# Fitting a nanobody to an Imm5 domain-containing protein

How can a binder cover greasy side chains while satisfying the charged groups scattered among them? That is the problem posed by this site, formed from helices and loops of an Imm5 domain-containing immunity protein from Bacillota. All structures and binding effects here are calculated, and only experiments could confirm them.

Target sequence: MITKCKERHRMQSLPAELSNILNLAYEAMIAHPQHDLNLGYRRLIYEQLDPGTDIPPQKERDGLKRRVNLAILAAEKVLPFWEKVYPGNGLPQRCLQLARQVLHGQVDDNEAWKQRDLLWAKLVEMGNEDRENQAVQGAGFSAVQVLTAVLRDERFDPGQIDLNLTDADINPDEMDSAFFAAAAYADGAVWDDASDSGKRREFWEWWLKEAAPMVWGTLQNMTS

Starting nanobody (VHH): QVQLQESGGGLVQAGGSLRLSCAASGSDLRIDQMGWYRQAPGKEREFVAGIRSIGYRIYADSVKGRFTISRDNDTVYLQMNSLKPEDTAVYYCAAIVVERGGGLRMTMYWGQGTQVTVSS

Predicted starting complex, target first:
Amino acid sequence: MITKCKERHRMQSLPAELSNILNLAYEAMIAHPQHDLNLGYRRLIYEQLDPGTDIPPQKERDGLKRRVNLAILAAEKVLPFWEKVYPGNGLPQRCLQLARQVLHGQVDDNEAWKQRDLLWAKLVEMGNEDRENQAVQGAGFSAVQVLTAVLRDERFDPGQIDLNLTDADINPDEMDSAFFAAAAYADGAVWDDASDSGKRREFWEWWLKEAAPMVWGTLQNMTS
Amino acid sequence: QVQLQESGGGLVQAGGSLRLSCAASGSDLRIDQMGWYRQAPGKEREFVAGIRSIGYRIYADSVKGRFTISRDNDTVYLQMNSLKPEDTAVYYCAAIVVERGGGLRMTMYWGQGTQVTVSS
């Protein structure tokens, strides 16, 4: 009962343009043969998380917080896959904590980039030791890319975004937290025939219908 | 298979310069990141410098300001200036390569290493 009321309230409070883009992205994901959500749609959504005010410092800060929170939600969704295999290895939690510290000006950006690259290389080496567990690998990379999201905060012109752009067109260090989380949830990337398209649909449906609306309505997952 | 070939090592006097290079080769080569590591006698291998596909360069504190990493396609370079005896080590090239048939799999490849000796 309470969950349904919160979902209805959350949907009703979204700006019309963001709501329209989320619906467009959902229909595109459902129509996709493997139920993937193309990178182009995710970039369009990220650009709509800005508050739309004329106060640049606050606008830039709130938009960044929302994009980082969305990345955190994705990484947290798949964290149980990591915890099942590596109980006591806090690598993903360290990534999320460092991202929050950078966001609040508590860690120098150059130091954070060094830590991000060391964690990335460690994940690559761990993946070589456990070649068959893509859920764990995706969960780890999703967490590292939260840190990349706060450090890079790449921005795009909505009018120039190619909706046909896919993650196969970029290198892994350019991929977002949501891509790796979706791949973890589906036990493989969209181009992996062994991956589970039904699980991928579940992840993107949750991301579009719950996670993105949530970060618009609250900044609770970010420390003040 | 991916192979990394280093060159440019040698003996140099303190304060001198060396330029290392490393060429990656292989079929279907897709390199995500390249970098340099070094290992001095009796010490563990340590990170020196790295360059990502998105263009960012990262340096160990001990070499920042003296070393410069650069990349041209599948070749990475390390310009080492103001060399000190403490820089004496075997320098290894590393590349993170994306495996197309392995889902999210990436593999870290290592070169054979090239000796850099800095005399006082």

Numbering is sequential along each chain. Mutations are always in the binder, and target residues are identified as such.

## Variant 1

What do p.Gln33Val in CDR1 and p.Leu104Thr in CDR3 do to the starting design?

They make a much poorer predicted binder. Leu104 originally rests against target Phe180 and Ala183, while Gln33 only grazes the site. Smaller, polar threonine may cover that hydrophobic patch badly, but the variant cannot be placed reliably and neither mutation is isolated. The starting design remains the running best.

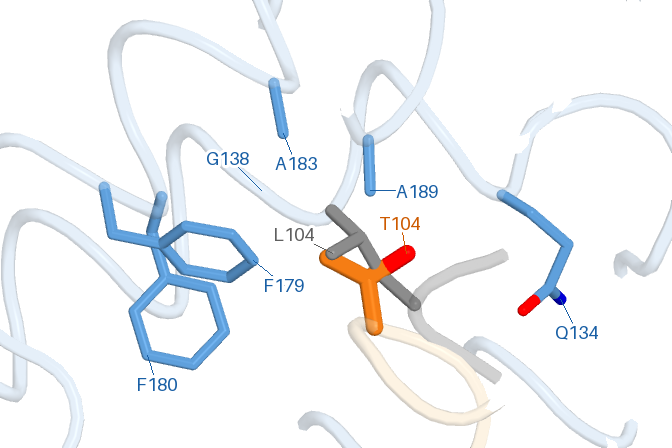
The p.Leu104Thr site with target Phe179, Phe180 and Ala183; in close-ups, old side chains are gray, new ones orange and target residues blue. Throughout, dashed lines are the polar contacts of just the one model drawn; the text goes by what most predictions agree on, which may be fewer bonds.

## Variant 2

How does the starting design respond to p.Ile58Val in CDR2, with p.Val98Ser and p.Gly103Leu in CDR3?

The modelled interaction gets weaker, so all are dropped. Position 58 still meets target Trp113 and Lys114, position 98 still meets target Pro172, and Leu103 merely brushes target Trp191, as glycine did. Elsewhere, binder Asp32 loses its hydrogen bonds to target Trp120 and Asp173, which may contribute.

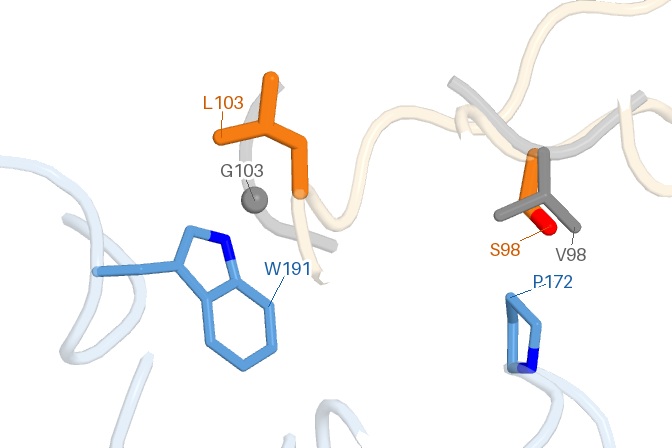
Mutations p.Gly103Leu and p.Val98Ser with target Pro172 and Trp191, the old binder superimposed on the new pose.

## Variant 3

What follows from p.Tyr56Phe in CDR2, with p.Gly103Arg and p.Met106Phe in CDR3?

This combination is favored by the calculation and becomes the running best. Arg103 reaches target Glu132 and Gln134, hydrogen-bonds to the target's Asp187 backbone and forms a salt bridge with its Asp192. Phe106 keeps methionine's contacts with target Trp120, Val124, Phe141 and Pro172, and adds Phe180. Phe56 leans on target Trp113, as tyrosine did. Charge pairing and a better-filled hydrophobic pocket could both help.

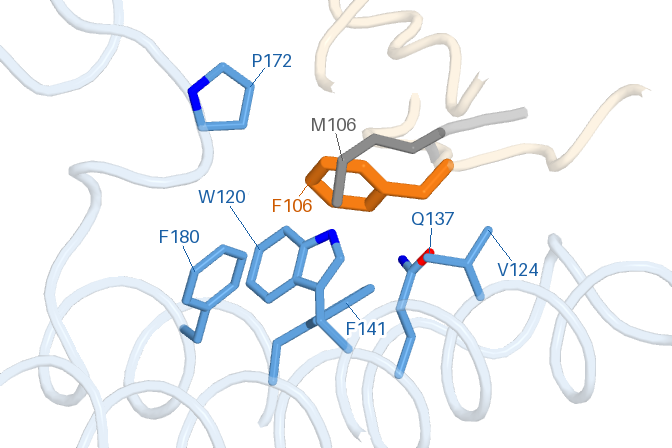
Mutation p.Met106Phe among target Trp120, Val124, Phe141, Pro172 and Phe180.

## Variant 4

How does variant 3 fare with p.Glu99Pro, p.Arg105Ser and p.Thr107Arg, all in CDR3?

The set is predicted to be deleterious and is discarded. Serine gives up the salt bridge from Arg105 to target Glu132, a plausible cost. Arg107 brings positive charge near target Arg131, which threonine hardly touched. Neither residue at 99 makes a lasting contact.

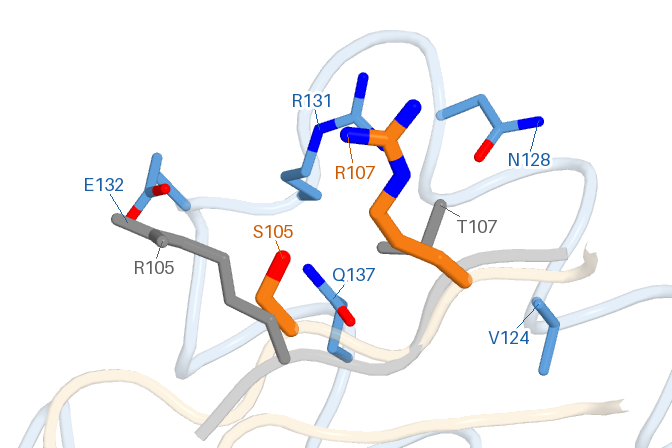
Mutations p.Arg105Ser and p.Thr107Arg with target Asn128, Arg131 and Glu132.

## Variant 5

What happens when variant 3 receives p.Ile54Pro in CDR2 and p.Thr107Arg in CDR3?

The result is a better predicted binder and the new running best. Pro54 loses isoleucine's contact with target Glu174, and Arg107 now lies against target Arg131. Arginines can stack despite their like charges, and binder Arg30 regains a hydrogen bond to target Asn171, but the contacts do not clearly explain the gain.

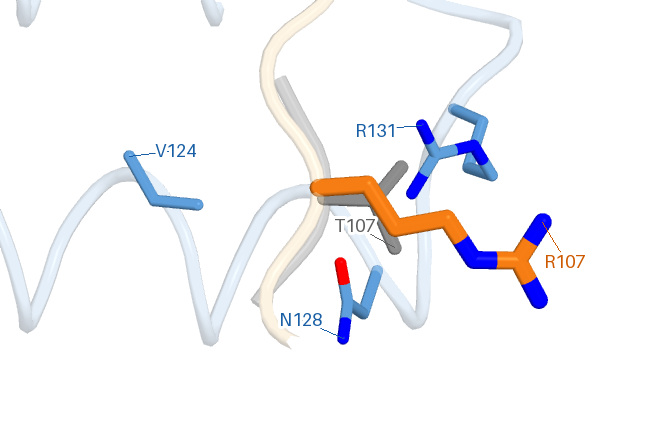
Mutation p.Thr107Arg beside target Val124, Asn128 and Arg131.

## Variant 6

What is the effect on variant 5 of p.Arg30Ser in CDR1, with p.Ile96Met and p.Arg107Asp in CDR3?

The calculation strongly disfavors them, and variant 5 stands. Ser30 loses the hydrogen bond to target Asn171, while Met96 retains isoleucine's contacts with target Ala121 and Val124. Asp107 replaces a like-charge encounter with a salt bridge to target Arg131. An attractive new pair does not guarantee a better design, and the cause of the decline is unclear.

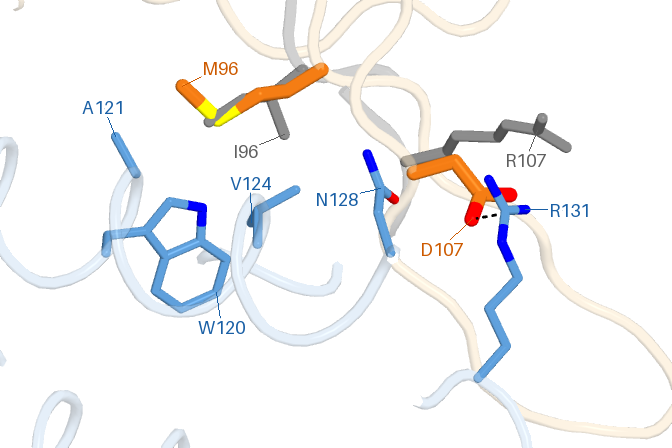
Mutations p.Ile96Met and p.Arg107Asp with target Ala121, Val124 and Arg131.

## Variant 7

How does variant 5 respond to p.Arg52Ala in CDR2, with p.Arg103His and p.Met108Gly in CDR3?

The modelled interaction gets much weaker, and none is kept. Ala52 loses arginine's contact with target Trp113 and salt bridge to target Asp117. Shorter, mostly neutral His103 hydrogen-bonds to target Asp192 but forfeits the salt bridges to it and to Glu132. Gly108 keeps a backbone hydrogen bond to target Asn128 but no longer covers target Ala121 and Glu125. Any of these losses could matter.

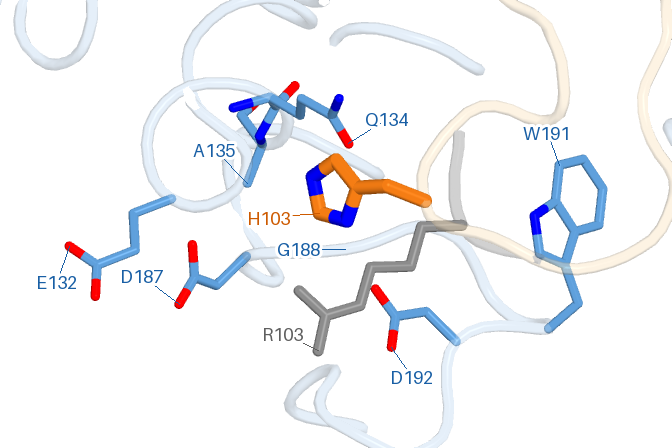
Mutation p.Arg103His with target Glu132, Gln134, Trp191 and Asp192.

## Variant 8

What do p.Arg30Ser and p.Asp32Arg in CDR1, with p.Glu99Pro in CDR3, do to variant 5?

Together they are predicted to be beneficial, giving a new running best. Asp32 hydrogen-bonded to target Trp120 but sat near negatively charged target Asp173; Arg32 instead forms salt bridges with target Asp173 and Glu174. Pro99 trades a salt bridge to target Arg131 for contact with target Pro172, and Ser30 lets go of target Asn171. The charge reversal is the likeliest contributor, although it is not tested alone. Ser30 and Pro99 each appeared in a disfavored variant, so a group's outcome cannot be assigned to every member.

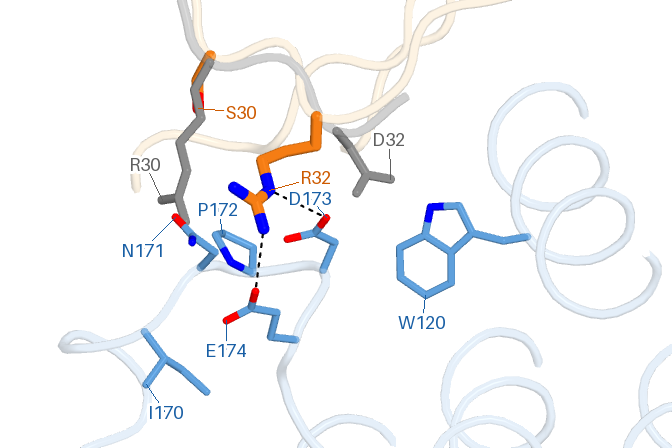
Mutations p.Asp32Arg and p.Arg30Ser with target Trp120, Asn171, Asp173 and Glu174.

## Variant 9

How does variant 8 fare with p.Ile96Val, p.Arg103His and p.Arg107Lys in CDR3?

It becomes a far poorer predicted binder, so the running best is unchanged. No dependable pose emerges. Valine shortens the side chain touching target Ala121 and Val124, and lysine keeps the positive charge that lay near target Arg131. Histidine again removes the arginine paired with target Asp192, a suspect shared with variant 7.

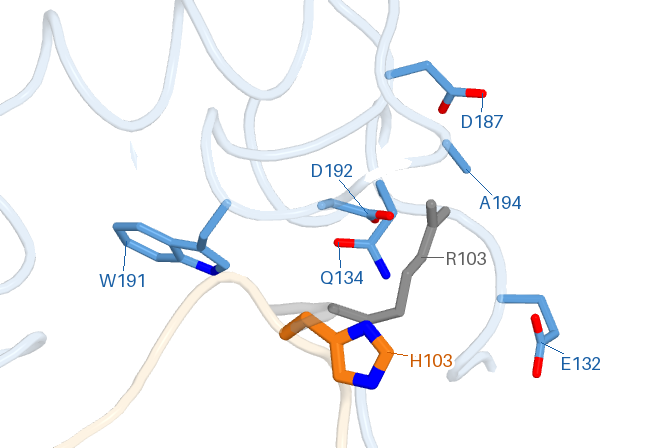
Mutation p.Arg103His with target Glu132, Gln134 and Asp192.

## Variant 10

What comes of p.Arg52Pro in CDR2 and p.Phe106Met in CDR3, made on variant 8?

The pair is heavily disfavored by the calculation and is dropped. The binder's placement is uncertain. Proline cannot supply the salt bridge to target Asp117 and may distort CDR2. Methionine removes the ring from the pocket around target Trp120, but it occupied that pocket in the starting design, which puts more suspicion on proline.

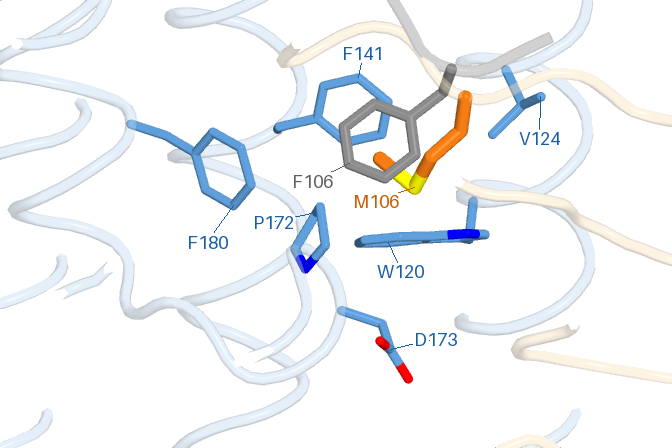
Mutation p.Phe106Met with target Trp120, Val124, Phe141 and Phe180.

## Variant 11

What if variant 8 takes p.Ile58Arg in CDR2 and p.Phe106Tyr in CDR3?

These are predicted to be strongly deleterious, and neither is retained. Ile58 lay against target Lys114 and Asp117, so arginine would face both charge signs. Tyrosine would add a hydroxyl to a largely nonpolar pocket. Without a trustworthy pose, both explanations remain conjecture.

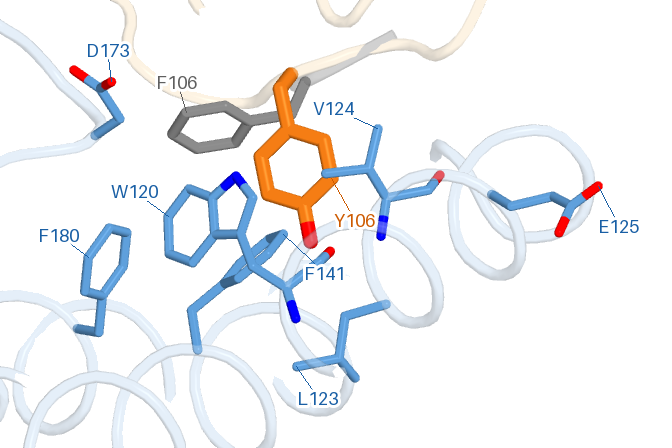
Mutation p.Phe106Tyr with target Trp120, Val124 and Phe141, the variant superimposed on the earlier design's pose.

## Variant 12

How do p.Gly102Tyr and p.Leu104Ser in CDR3 affect variant 8?

The modelled interaction weakens sharply, leaving variant 8 in place. Tyr102 loses glycine's backbone hydrogen bond to target Trp191 and finds no stable partner. Ser104 touches target Met175 and Phe179, but loses leucine's contact with target Ala189 and backbone hydrogen bond to target Gln134. Binder Arg32 also loses its salt bridge to target Glu174, suggesting a disturbance beyond CDR3.

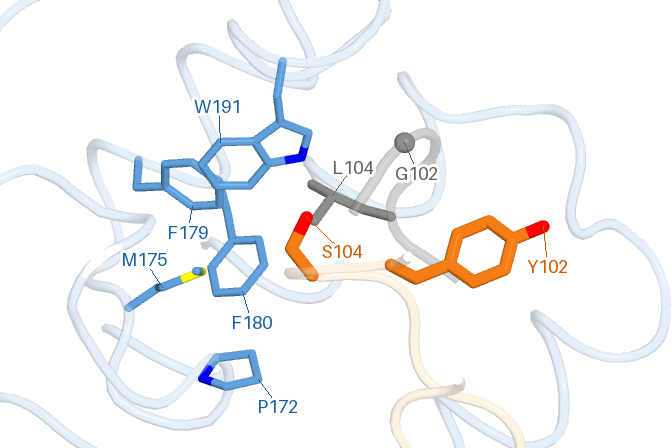
Mutations p.Leu104Ser and p.Gly102Tyr with target Met175, Phe179 and Trp191, the old binder superimposed on the new pose.

## Variant 13

What happens to variant 8 with p.Ile58Leu in CDR2, plus p.Ile96Ser and p.Pro99Ser in CDR3?

A much poorer predicted binder results, and it is set aside. The serines replace nonpolar side chains that met target Ala121, Val124 and Pro172, while leucine reshapes the one beside target Lys114. Lost hydrophobic contact is plausible, but the pose is too uncertain to tell.

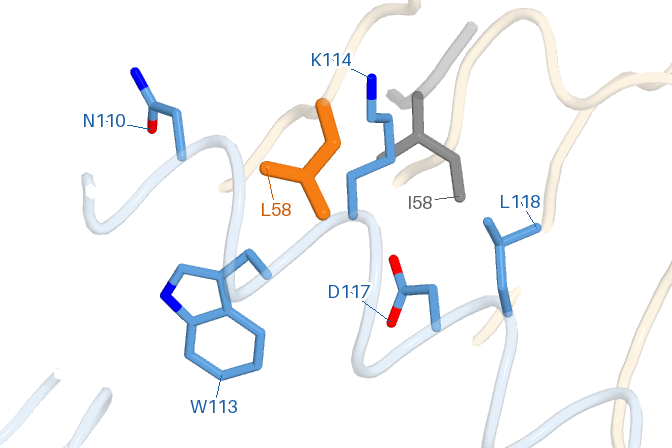
Mutation p.Ile58Leu with target Trp113, Lys114 and Asp117.

## Variant 14

How does variant 8 respond to p.Phe56Tyr in CDR2, with p.Pro99Ala and p.Phe106Val in CDR3?

The calculation strongly disfavors the set, and it is not kept. No reliable binding arrangement is found. Tyr56 met target Trp113 in the starting design, so suspicion falls more on valine underfilling the pocket that Phe106 occupied, or alanine loosening the loop beside target Pro172.

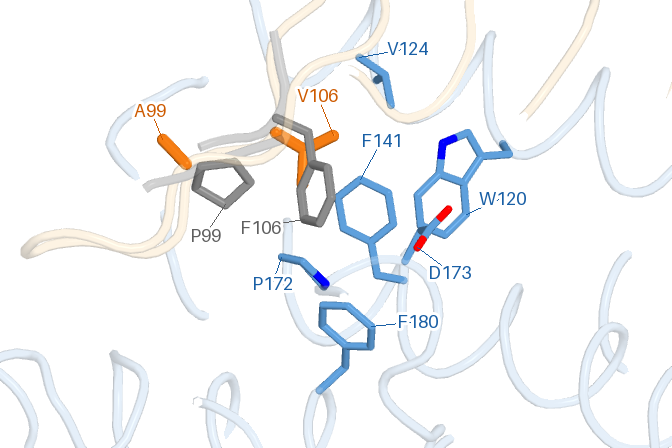
Mutations p.Phe106Val and p.Pro99Ala with target Trp120, Phe141, Pro172 and Phe180.

## The overall best design

Variant 8 is the overall best, a far better predicted binder than the start, with a confidently modelled interface. It carries p.Arg30Ser, p.Asp32Arg, p.Ile54Pro, p.Tyr56Phe, p.Glu99Pro, p.Gly103Arg, p.Met106Phe and p.Thr107Arg.

Final sequence: QVQLQESGGGLVQAGGSLRLSCAASGSDLSIRQMGWYRQAPGKEREFVAGIRSPGFRIYADSVKGRFTISRDNDTVYLQMNSLKPEDTAVYYCAAIVVPRGGRLRFRMYWGQGTQVTVSS

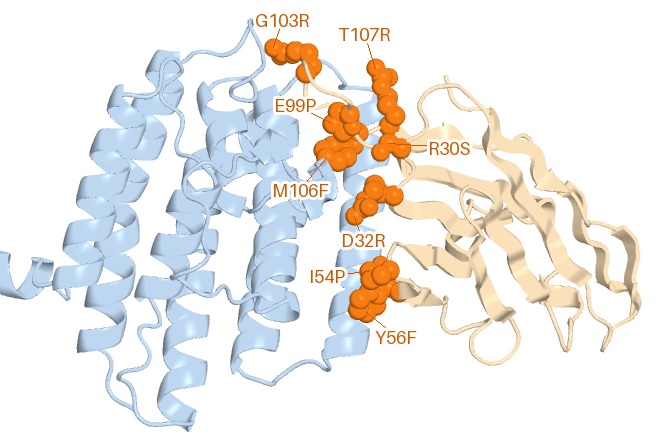
The final complex, with the target pale blue, the binder pale orange and side chains that differ from the start as orange spheres.

## What this target wants from a binder

Because mutations came in groups, these preferences are inferences. The predictions favor a hydrophobic center: binder Phe106 among target Trp120, Val124, Phe141, Pro172 and Phe180; Ile96 and Met108 by target Ala121; and Leu104 against target Phe179 and Ala189. Binder Phe56 and Ile58 cover target Trp113 and Lys114.

Around that center, they favor arginines facing the target's acids: binder position 32 toward Asp173 and Glu174, 52 toward Asp117, 103 toward Asp192 and 105 toward Glu132. Binder Gly102 offers its backbone to target Trp191.

The predictions argue against removing those arginines, adding bulk at 102, putting small polar residues at 96 or 104, or shrinking Phe106 or giving it a hydroxyl. Charge matching alone is not enough: opposite target Arg131, the favored designs keep binder Arg107, while the variant with aspartate there is disfavored.